Side-chain requirements of a minibinder against a Eubacteriales response regulator

The target is a Eubacteriales response regulator containing a CheY-like receiver domain and a GGDEF domain. The sequence used, which may represent a single domain of the protein, is: MSHYLDKLKAGGVDVSGTMDRFMNNEDLYKRILKKFLADTSFSDAAKAKEEGRDEDAQMYIHTLKGVSANLGLTPIFTITDEMMQHFRSDNLEAAYGLFDPLKETYDKFIKLINEI

The site is almost entirely helical and mixes hydrophobic side chains with polar and basic ones. Facing it is a 94-residue minibinder with the starting sequence: SELEARLRARLAEFKREARRRLGEDEVSEADDPPQASLELAPVLIEDGDEAVFLSEYIGEDGRVEASAGAIVRSVDDLNAALAEFFARVEEARR

The two are predicted to dock like this:
Amino acid sequence: MSHYLDKLKAGGVDVSGTMDRFMNNEDLYKRILKKFLADTSFSDAAKAKEEGRDEDAQMYIHTLKGVSANLGLTPIFTITDEMMQHFRSDNLEAAYGLFDPLKETYDKFIKLINEI
Amino acid sequence: SELEARLRARLAEFKREARRRLGEDEVSEADDPPQASLELAPVLIEDGDEAVFLSEYIGEDGRVEASAGAIVRSVDDLNAALAEFFARVEEARR
């Protein structure tokens, strides 16, 4: 298990940059990363989109972007950052068009975090 | 918990103060949340009887330009962590 960081790195996590902000405390990082399994920002964004609450959906994606940046989940951060660029350009269709690849990436990380 | 609520309220105040001090919006009443140019991503995550403060300042190119983390047990702890984070943001912007 001392190599769980290798698994995360292989999955696309920016381990070295992230550990700096976690004070190089691997036990703390793992505990906080496990709490991501309780994240609701993605499911809340999906529900808001389905219900036509577009401003709420934007807020939830912005939240997910921030959380993923803090945890070093770079693939999630990259997709949500692109979505936010589309939201800022008032291009709701383009932003929502990224929802399927976001879901795939998000589910991959939930599975990966469960395994460590 | 009451501590969590106090910490989250303080964090919301900090975000407003930081945007004003950095001069992001000259129209102080303009609400421009996801379209804002400044990307401050402070979060609080509960961990038992403590919270973990994590924050990043994300530049216009999507890169993290400053970051900080601290264990927070009180509003005073959070104030110290926020002051340190903001100092790093100001340095990154120079």

Initially, the binder's first strand lies against target Arg31, Ile32 and Lys35. Its second reaches target Arg21, Phe22, Ile32, Ala69, Asn70 and Phe77, its third passes target Arg21, and a loop meets target His62, Lys65 and Arg88. All structures and outcomes here are computed, and none has been tested by experiment. Each round edits the best design so far, the incumbent, and is compared with it.

Round 1 applies p.Ser67Arg to a third-strand serine that rests against target Arg21. The variant is predicted to bind worse and is set aside. It has no reliable modelled placement, but a long, positive side chain beside a target arginine plausibly brings both crowding and repulsion.

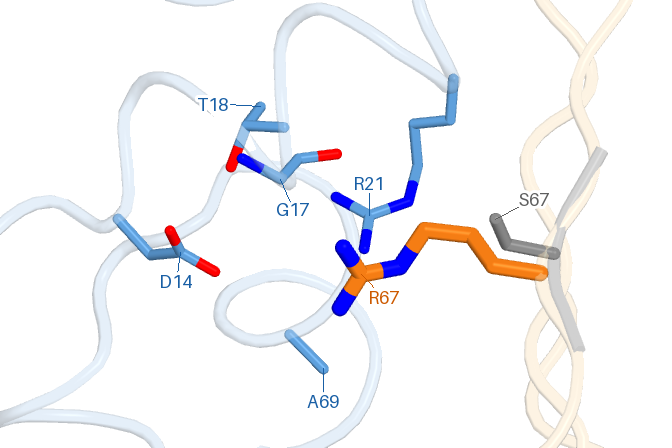
The p.Ser67Arg edit, with the old side chain in gray, the new one in orange, and target residues including Thr18, Arg21 and Ala69 in blue. Throughout, dashed lines are the polar contacts of just the one model drawn; some don't hold up in repeat predictions, and the text doesn't count them.

Round 2 introduces p.Glu56Ser in the second strand. The glutamate lies against target Arg21, Ala69 and Asn70, forming a salt bridge with the arginine and a hydrogen bond to the asparagine's backbone. The modelled interface improves, and the variant becomes the incumbent. Ser56 hydrogen-bonds to target Arg21 and Asn70 and also engages the latter through its own backbone, while binder Asp47 loses its packing against target Lys35. Short-range hydrogen bonding may suit this spot better than a flexible charge pair.

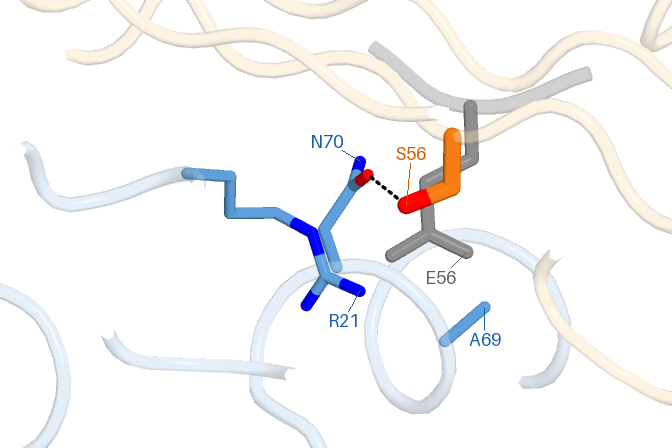
The p.Glu56Ser edit beside target Arg21, Ala69 and Asn70.

Round 3 combines p.Asp47Ser and p.Val64Ala. First-strand Asp47 forms a salt bridge with target Arg31 and leans on target Ile32, while Val64, in a loop, grazes target Arg21 and Ala69. The pair is predicted to weaken binding greatly and is discarded. Neither new residue holds a steady contact, and binder Val52 parts from target Ile32. The lost salt bridge is a likely contributor, although the edits cannot be separated.

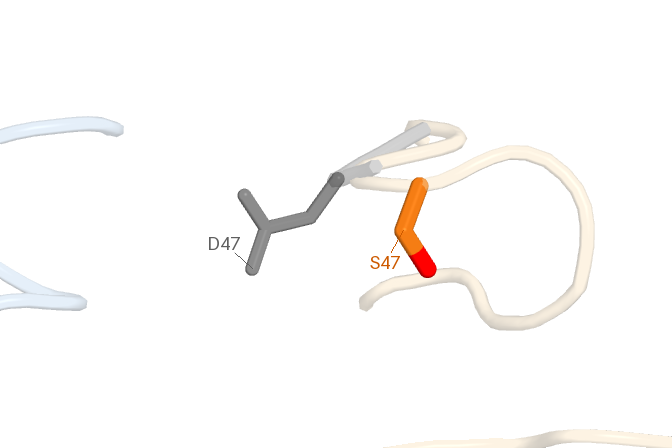
The p.Asp47Ser edit, with no target residue near enough to be drawn.

Round 4 pairs p.Val43Leu with p.Ser56Ala. First-strand Val43 only brushes target Asn70, whereas Ser56 hydrogen-bonds to that residue and to target Arg21. The modelled interface deteriorates sharply, and the incumbent stands. No dependable binding arrangement emerges. Removal of the serine hydroxyl, the extra bulk of leucine, or both could be responsible.

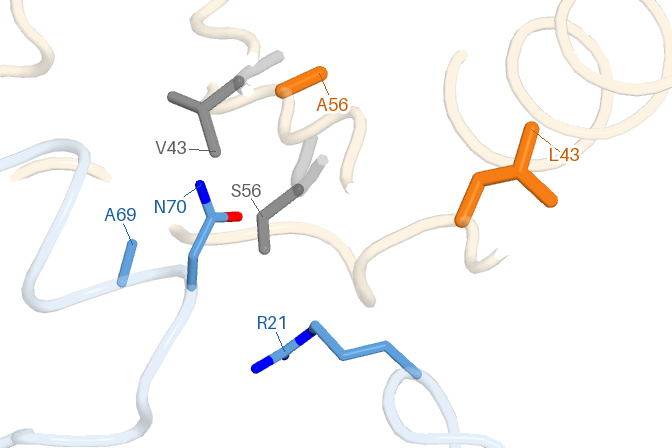
The p.Val43Leu and p.Ser56Ala edits with target Arg21, Ala69 and Asn70.

In round 5, p.Ser55Gln lengthens a second-strand residue in marginal contact with target Arg21 and Asn70. This edit is predicted to weaken binding and is not kept. Gln55 retains only the faint contact with target Asn70, a difference too small to explain the result.

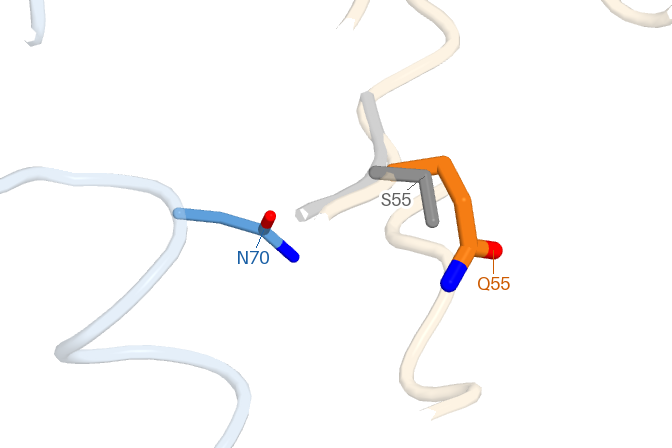
The p.Ser55Gln edit near target Asn70.

Round 6 tests p.Asp47Glu at the aspartate that pairs with target Arg31 and rests on target Ile32. Predicted binding is essentially unchanged, so aspartate stays. Glu47 forms salt bridges with target Arg31 and Lys35 and lies against the lysine instead of the isoleucine. Either acid seems to suit this basic patch, with the added charge pair perhaps offset by the altered packing.

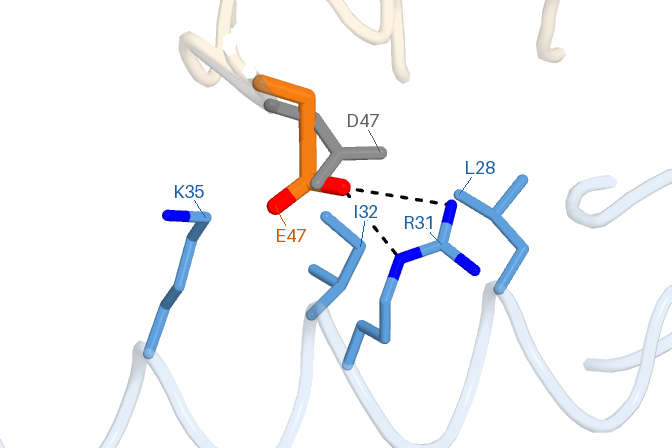
The p.Asp47Glu edit among target Leu28, Arg31, Ile32 and Lys35.

Round 7 brings together p.Ser55Ala and p.Val64Ile. The serine lightly touches target Arg21 and Asn70, and the valine skims target Arg21 and Ala69. The modelled interface is about as good as before, and neither edit is retained. Ala55 still grazes target Asn70, while the longer Ile64 settles against target Ala69. Any benefit from that packing appears small or is cancelled by the accompanying edit.

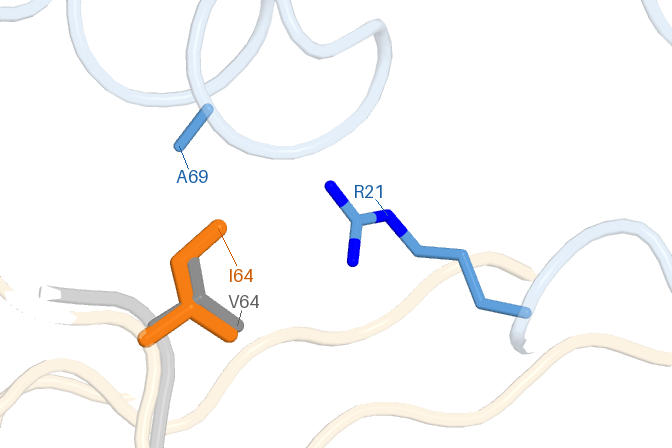
The p.Val64Ile edit beside target Arg21 and Ala69.

Round 8 applies p.Val43Asn to the first-strand valine at the edge of target Asn70. The variant is predicted to bind far worse and is dropped. It cannot be placed on the target with confidence. Because valine makes so little direct contact, its role may be structural: a hydrophobic, beta-branched residue generally supports a strand better than asparagine does.

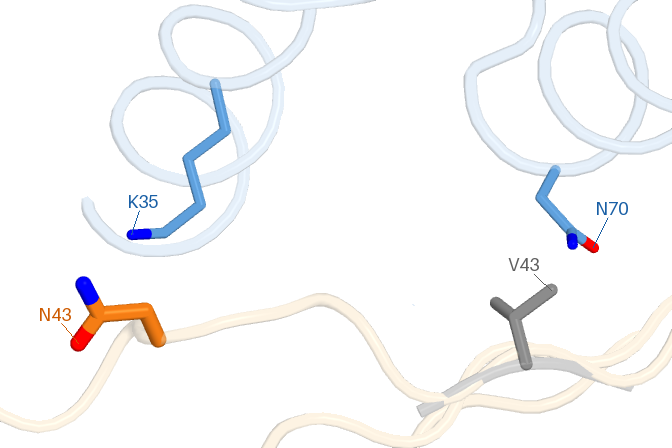
The p.Val43Asn edit with target Lys35 and Asn70.

Round 9 combines p.Gln35Trp and p.Gly69Leu. Binder Gln35, in a loop, just reaches target Arg88, and binder Gly69, in the third strand, shares a backbone-to-backbone hydrogen bond with target Arg21. Together the edits are predicted to weaken binding severely, leaving the incumbent in place. The resulting complex is too uncertain to interpret. Leucine might obstruct the close backbone approach that glycine permits, but the bulky tryptophan could also contribute.

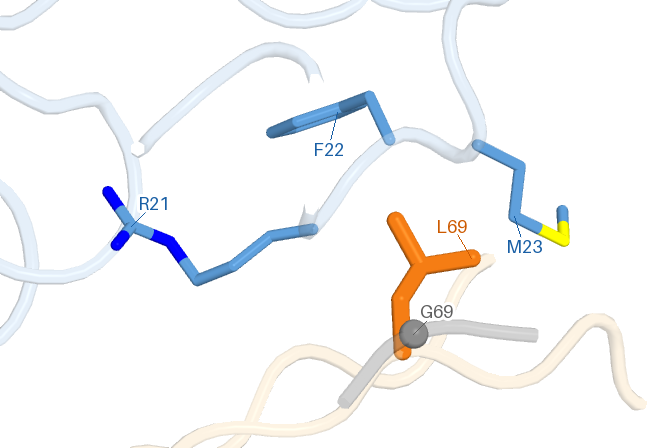
The p.Gly69Leu edit near target Arg21, Phe22 and Met23.

In round 10, p.Ser56Thr adds a methyl group to the serine that hydrogen-bonds with target Arg21 and Asn70. The modelled interface deteriorates greatly, so serine remains. No trustworthy placement is found, even though the hydroxyl is preserved. Since the larger glutamate is accommodated in the starting design, branching next to the backbone is a likelier cause than size alone.

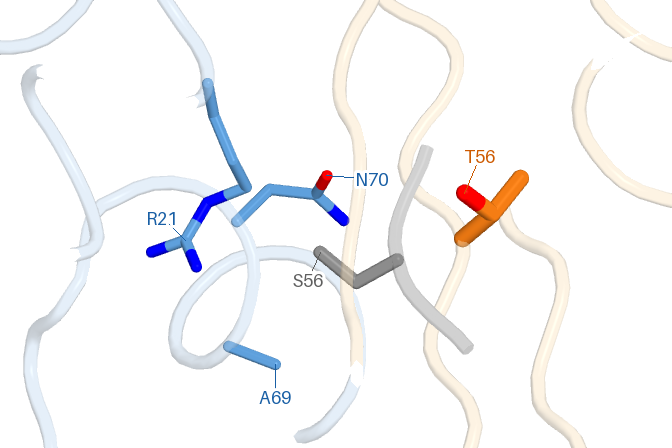
The p.Ser56Thr edit beside target Arg21, Ala69 and Asn70.

Round 11 makes the loop edits p.Ser37Gln and p.Val64Trp. Ser37 has no lasting contact with the target, and Val64 sits at the fringe of target Arg21 and Ala69. This variant is predicted to bind much worse and is rejected. Its position on the target is unresolved. Tryptophan may be too large for a space that accepts valine or isoleucine, though an effect of the glutamine cannot be excluded.

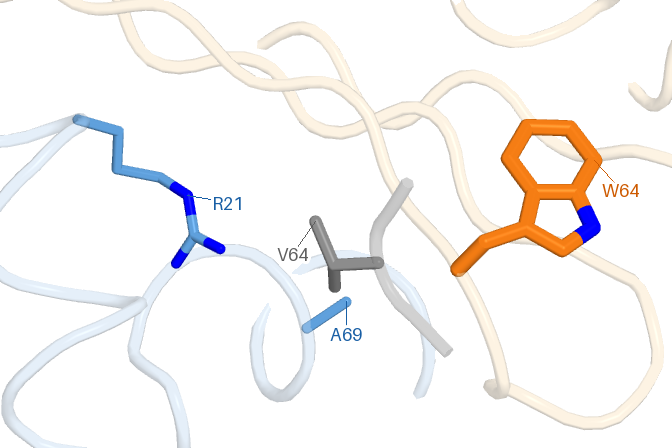
The p.Val64Trp edit with target Arg21 and Ala69.

Round 12 introduces p.Asp31Gly at a loop aspartate that has no steady partner on the target. The edit is predicted to strengthen binding and joins Ser56 in the incumbent. The backbone of binder Gly31 now hydrogen-bonds to target Thr63, and binder Pro34 comes to rest on target Arg88. Glycine allows backbone angles that other residues disfavor, which probably lets the loop approach the helix more closely.

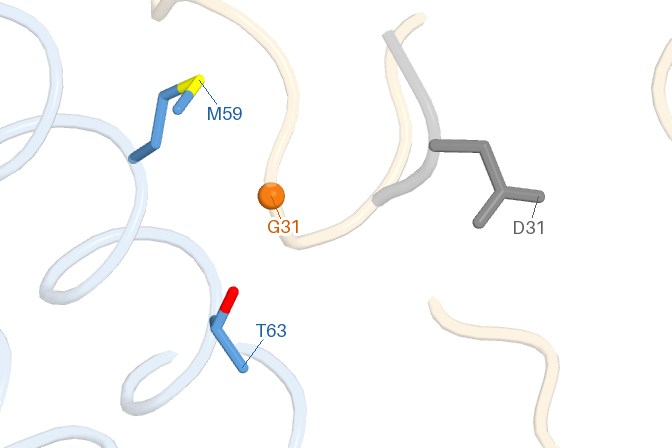
The p.Asp31Gly edit near target Met59 and Thr63.

In round 13, p.Pro33Val replaces a proline in the same loop that lightly contacts target Met59 and His62. The modelled interface deteriorates, and proline is kept. Val33 makes no persistent contact, and the neighboring binder Pro34 loses its packing against target Met84. The ring of Pro33 may therefore matter by holding the loop in a shape that presents its neighbor to the target.

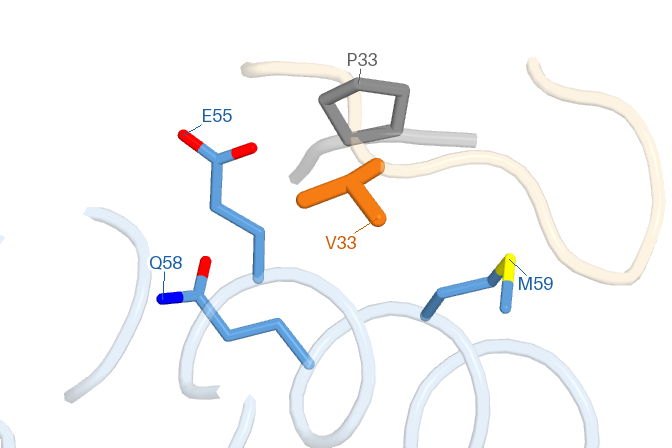
The p.Pro33Val edit with target Glu55, Gln58 and Met59.

Round 14 pairs p.Pro33Asp with p.Glu39Asp. Pro33 grazes target Met59 and His62, while loop residue Glu39 lies against and hydrogen-bonds to target His62 and forms salt bridges with target Lys65 and Arg88. The variant is predicted to bind worse and is not carried forward. Asp33 finds no steady partner, and Asp39 keeps its bonds to target His62 and Lys65 but not Arg88. Binder Gln35 gains packing against that arginine, but binder Asp32 loses its backbone hydrogen bond to target His62, and binder Pro34 leaves target Met84 and Arg88. Both a loosened loop and a shorter acid are plausible causes.

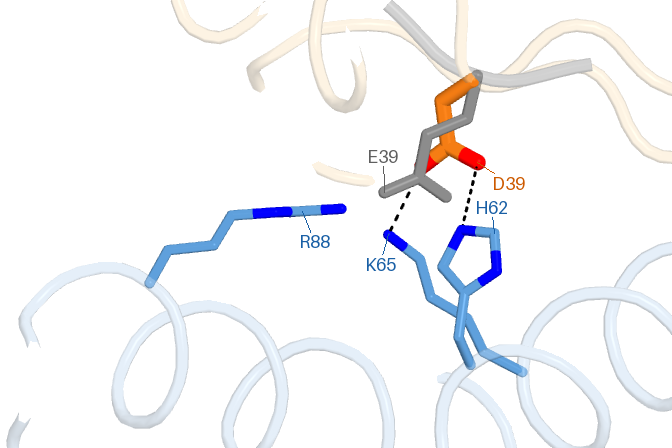
The p.Glu39Asp edit among target His62, Lys65 and Arg88.

Round 15 combines p.Glu29Val and p.Val64Ile, both in loops. Glu29 makes glancing contact with target His62, as Val64 now does with target Ala69 and Phe77. The modelled interface improves, and both edits enter the incumbent. Val29 remains peripheral, Ile64 sits against target Ala69, and binder Gly31 gains a backbone hydrogen bond to target His62. Binder Pro34 and Ile58 lose packing against target Arg88 and Lys65, respectively. Better hydrophobic contact and a shifted loop may both help, but Ile64 gives no net gain in round 7, and neither edit is tested alone.

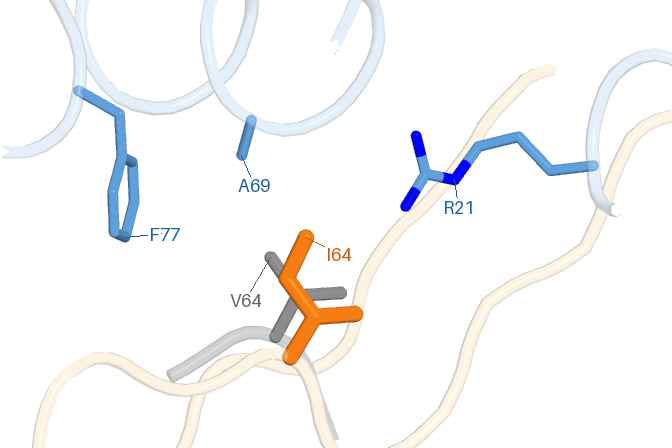
The p.Val64Ile edit with target Arg21, Ala69 and Phe77.

Round 16 tests p.Glu39Thr. The glutamate lies along target His62 and Lys65, hydrogen-bonds to the histidine, and pairs with the charges of target Lys65 and Arg88. The variant is predicted to bind about equally well, and Glu39 stays. Thr39 rests on target His62 and hydrogen-bonds to target Lys65, against which binder Ile58 packs once more. The salt bridges thus appear replaceable, perhaps because exposed charge pairs yield little net energy in water.

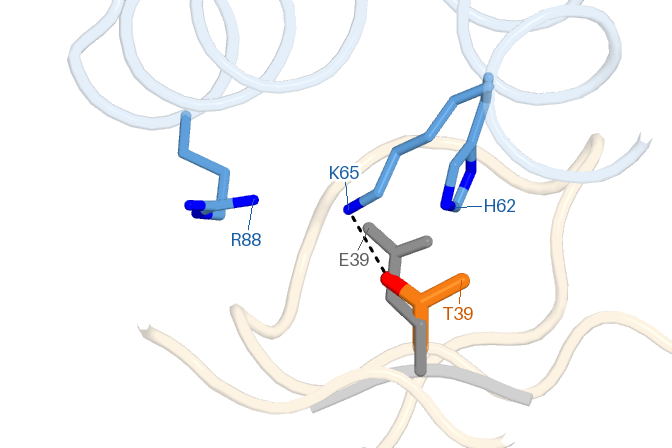
The p.Glu39Thr edit beside target His62, Lys65 and Arg88.

Round 17 applies p.Ser56Glu to a serine whose side chain and backbone now both hydrogen-bond to target Asn70. The edit is predicted to weaken binding and is not adopted. Glu56 forms a salt bridge with target Arg21 and lies against target Arg21, Ala69 and Asn70, but lacks the serine's hydrogen bonds. Binder Val52 and Ile71 gain contact with target Leu28, and the backbone of binder Ser55 bonds to target Asn70. In exchange, target Arg21 loses packing from binder Leu54 and a hydrogen bond from binder Ser67, and binder Ile64 leaves target Ala69. The result agrees with round 2 and suggests that glutamate displaces useful neighboring contacts.

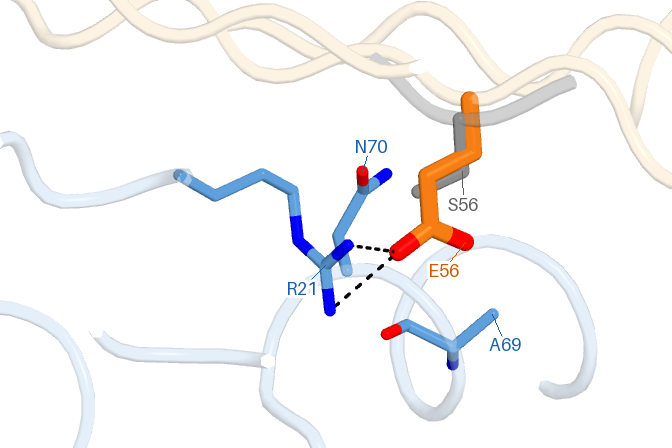
The p.Ser56Glu edit with target Arg21, Ala69 and Asn70.

Round 18 joins the loop edits p.Asp32Glu and p.Ser37Asn. Binder Asp32 hydrogen-bonds through its backbone to target His62, and Ser37 only skims target Arg88. Predicted binding holds roughly level, so the incumbent is unchanged. Glu32 preserves the backbone bond, Asn37 hydrogen-bonds to target Arg88, and binder Pro34 trades packing against target Gln58 for that arginine. A backbone contact plausibly tolerates a similar side chain, and the other changes seem to balance.

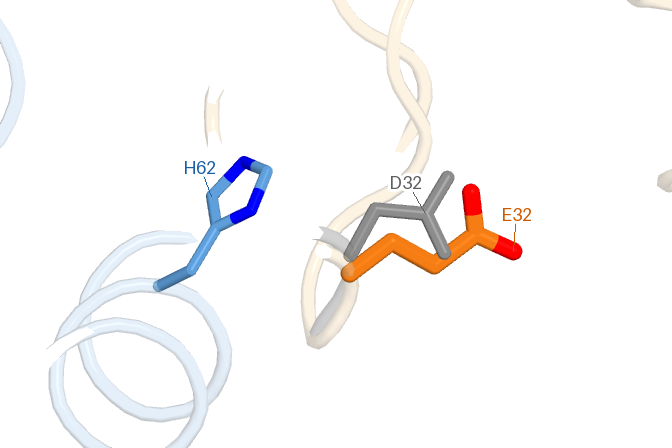
The p.Asp32Glu edit next to target His62.

The best design overall is the incumbent from round 15, which carries p.Glu29Val, p.Asp31Gly, p.Glu56Ser and p.Val64Ile. It is predicted to bind far better than the starting design, and its interface is modelled with confidence. Its sequence is: SELEARLRARLAEFKREARRRLGEDEVSVAGDPPQASLELAPVLIEDGDEAVFLSSYIGEDGRIEASAGAIVRSVDDLNAALAEFFARVEEARR

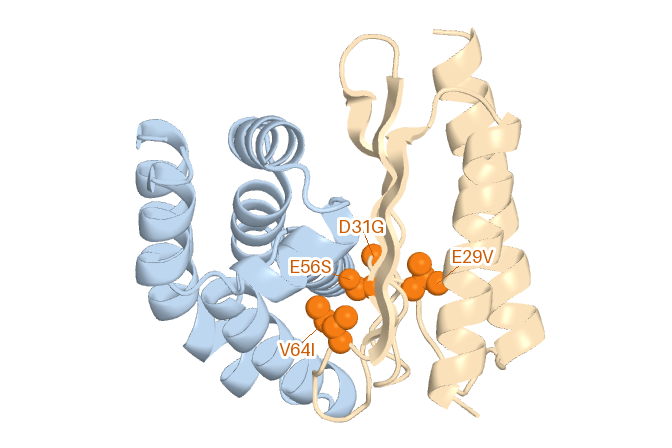
The whole final complex, with the target in pale blue, the binder in pale orange, and side chains that differ from the start as orange spheres.

Against this target, the predictions favor hydrophobic strand residues interspersed with closely fitted polar ones. In the model, binder Ile45 and Val52 cover target Ile32, binder Leu54 meets target Phe22, and binder Ile58 meets target Phe77, although these positions are never varied. Target Asn70 takes hydrogen bonds from the backbone of binder Ala41 and from binder position 56, where serine is preferred. Either acid serves at binder position 47, opposite target Arg31, and a medium-sized aliphatic residue suits position 64, beside target Ala69. Along the target helix bearing His62, the favored binder loop has glycine at 31 and proline at 33, with Pro34 against target Gln58, Met84 and Phe87, and glutamate or threonine at 39 to engage target Lys65.

The predictions disfavor arginine at binder position 67, threonine or glutamate at 56, asparagine at 43, glutamine at 55 and replacement of Pro33. Less certainly, because the evidence comes from paired edits, they argue against removing the acid at 47 or placing bulky residues at 64 and 69. Overall, they favor close backbone approach and well-supported strands and loops over additional salt bridges.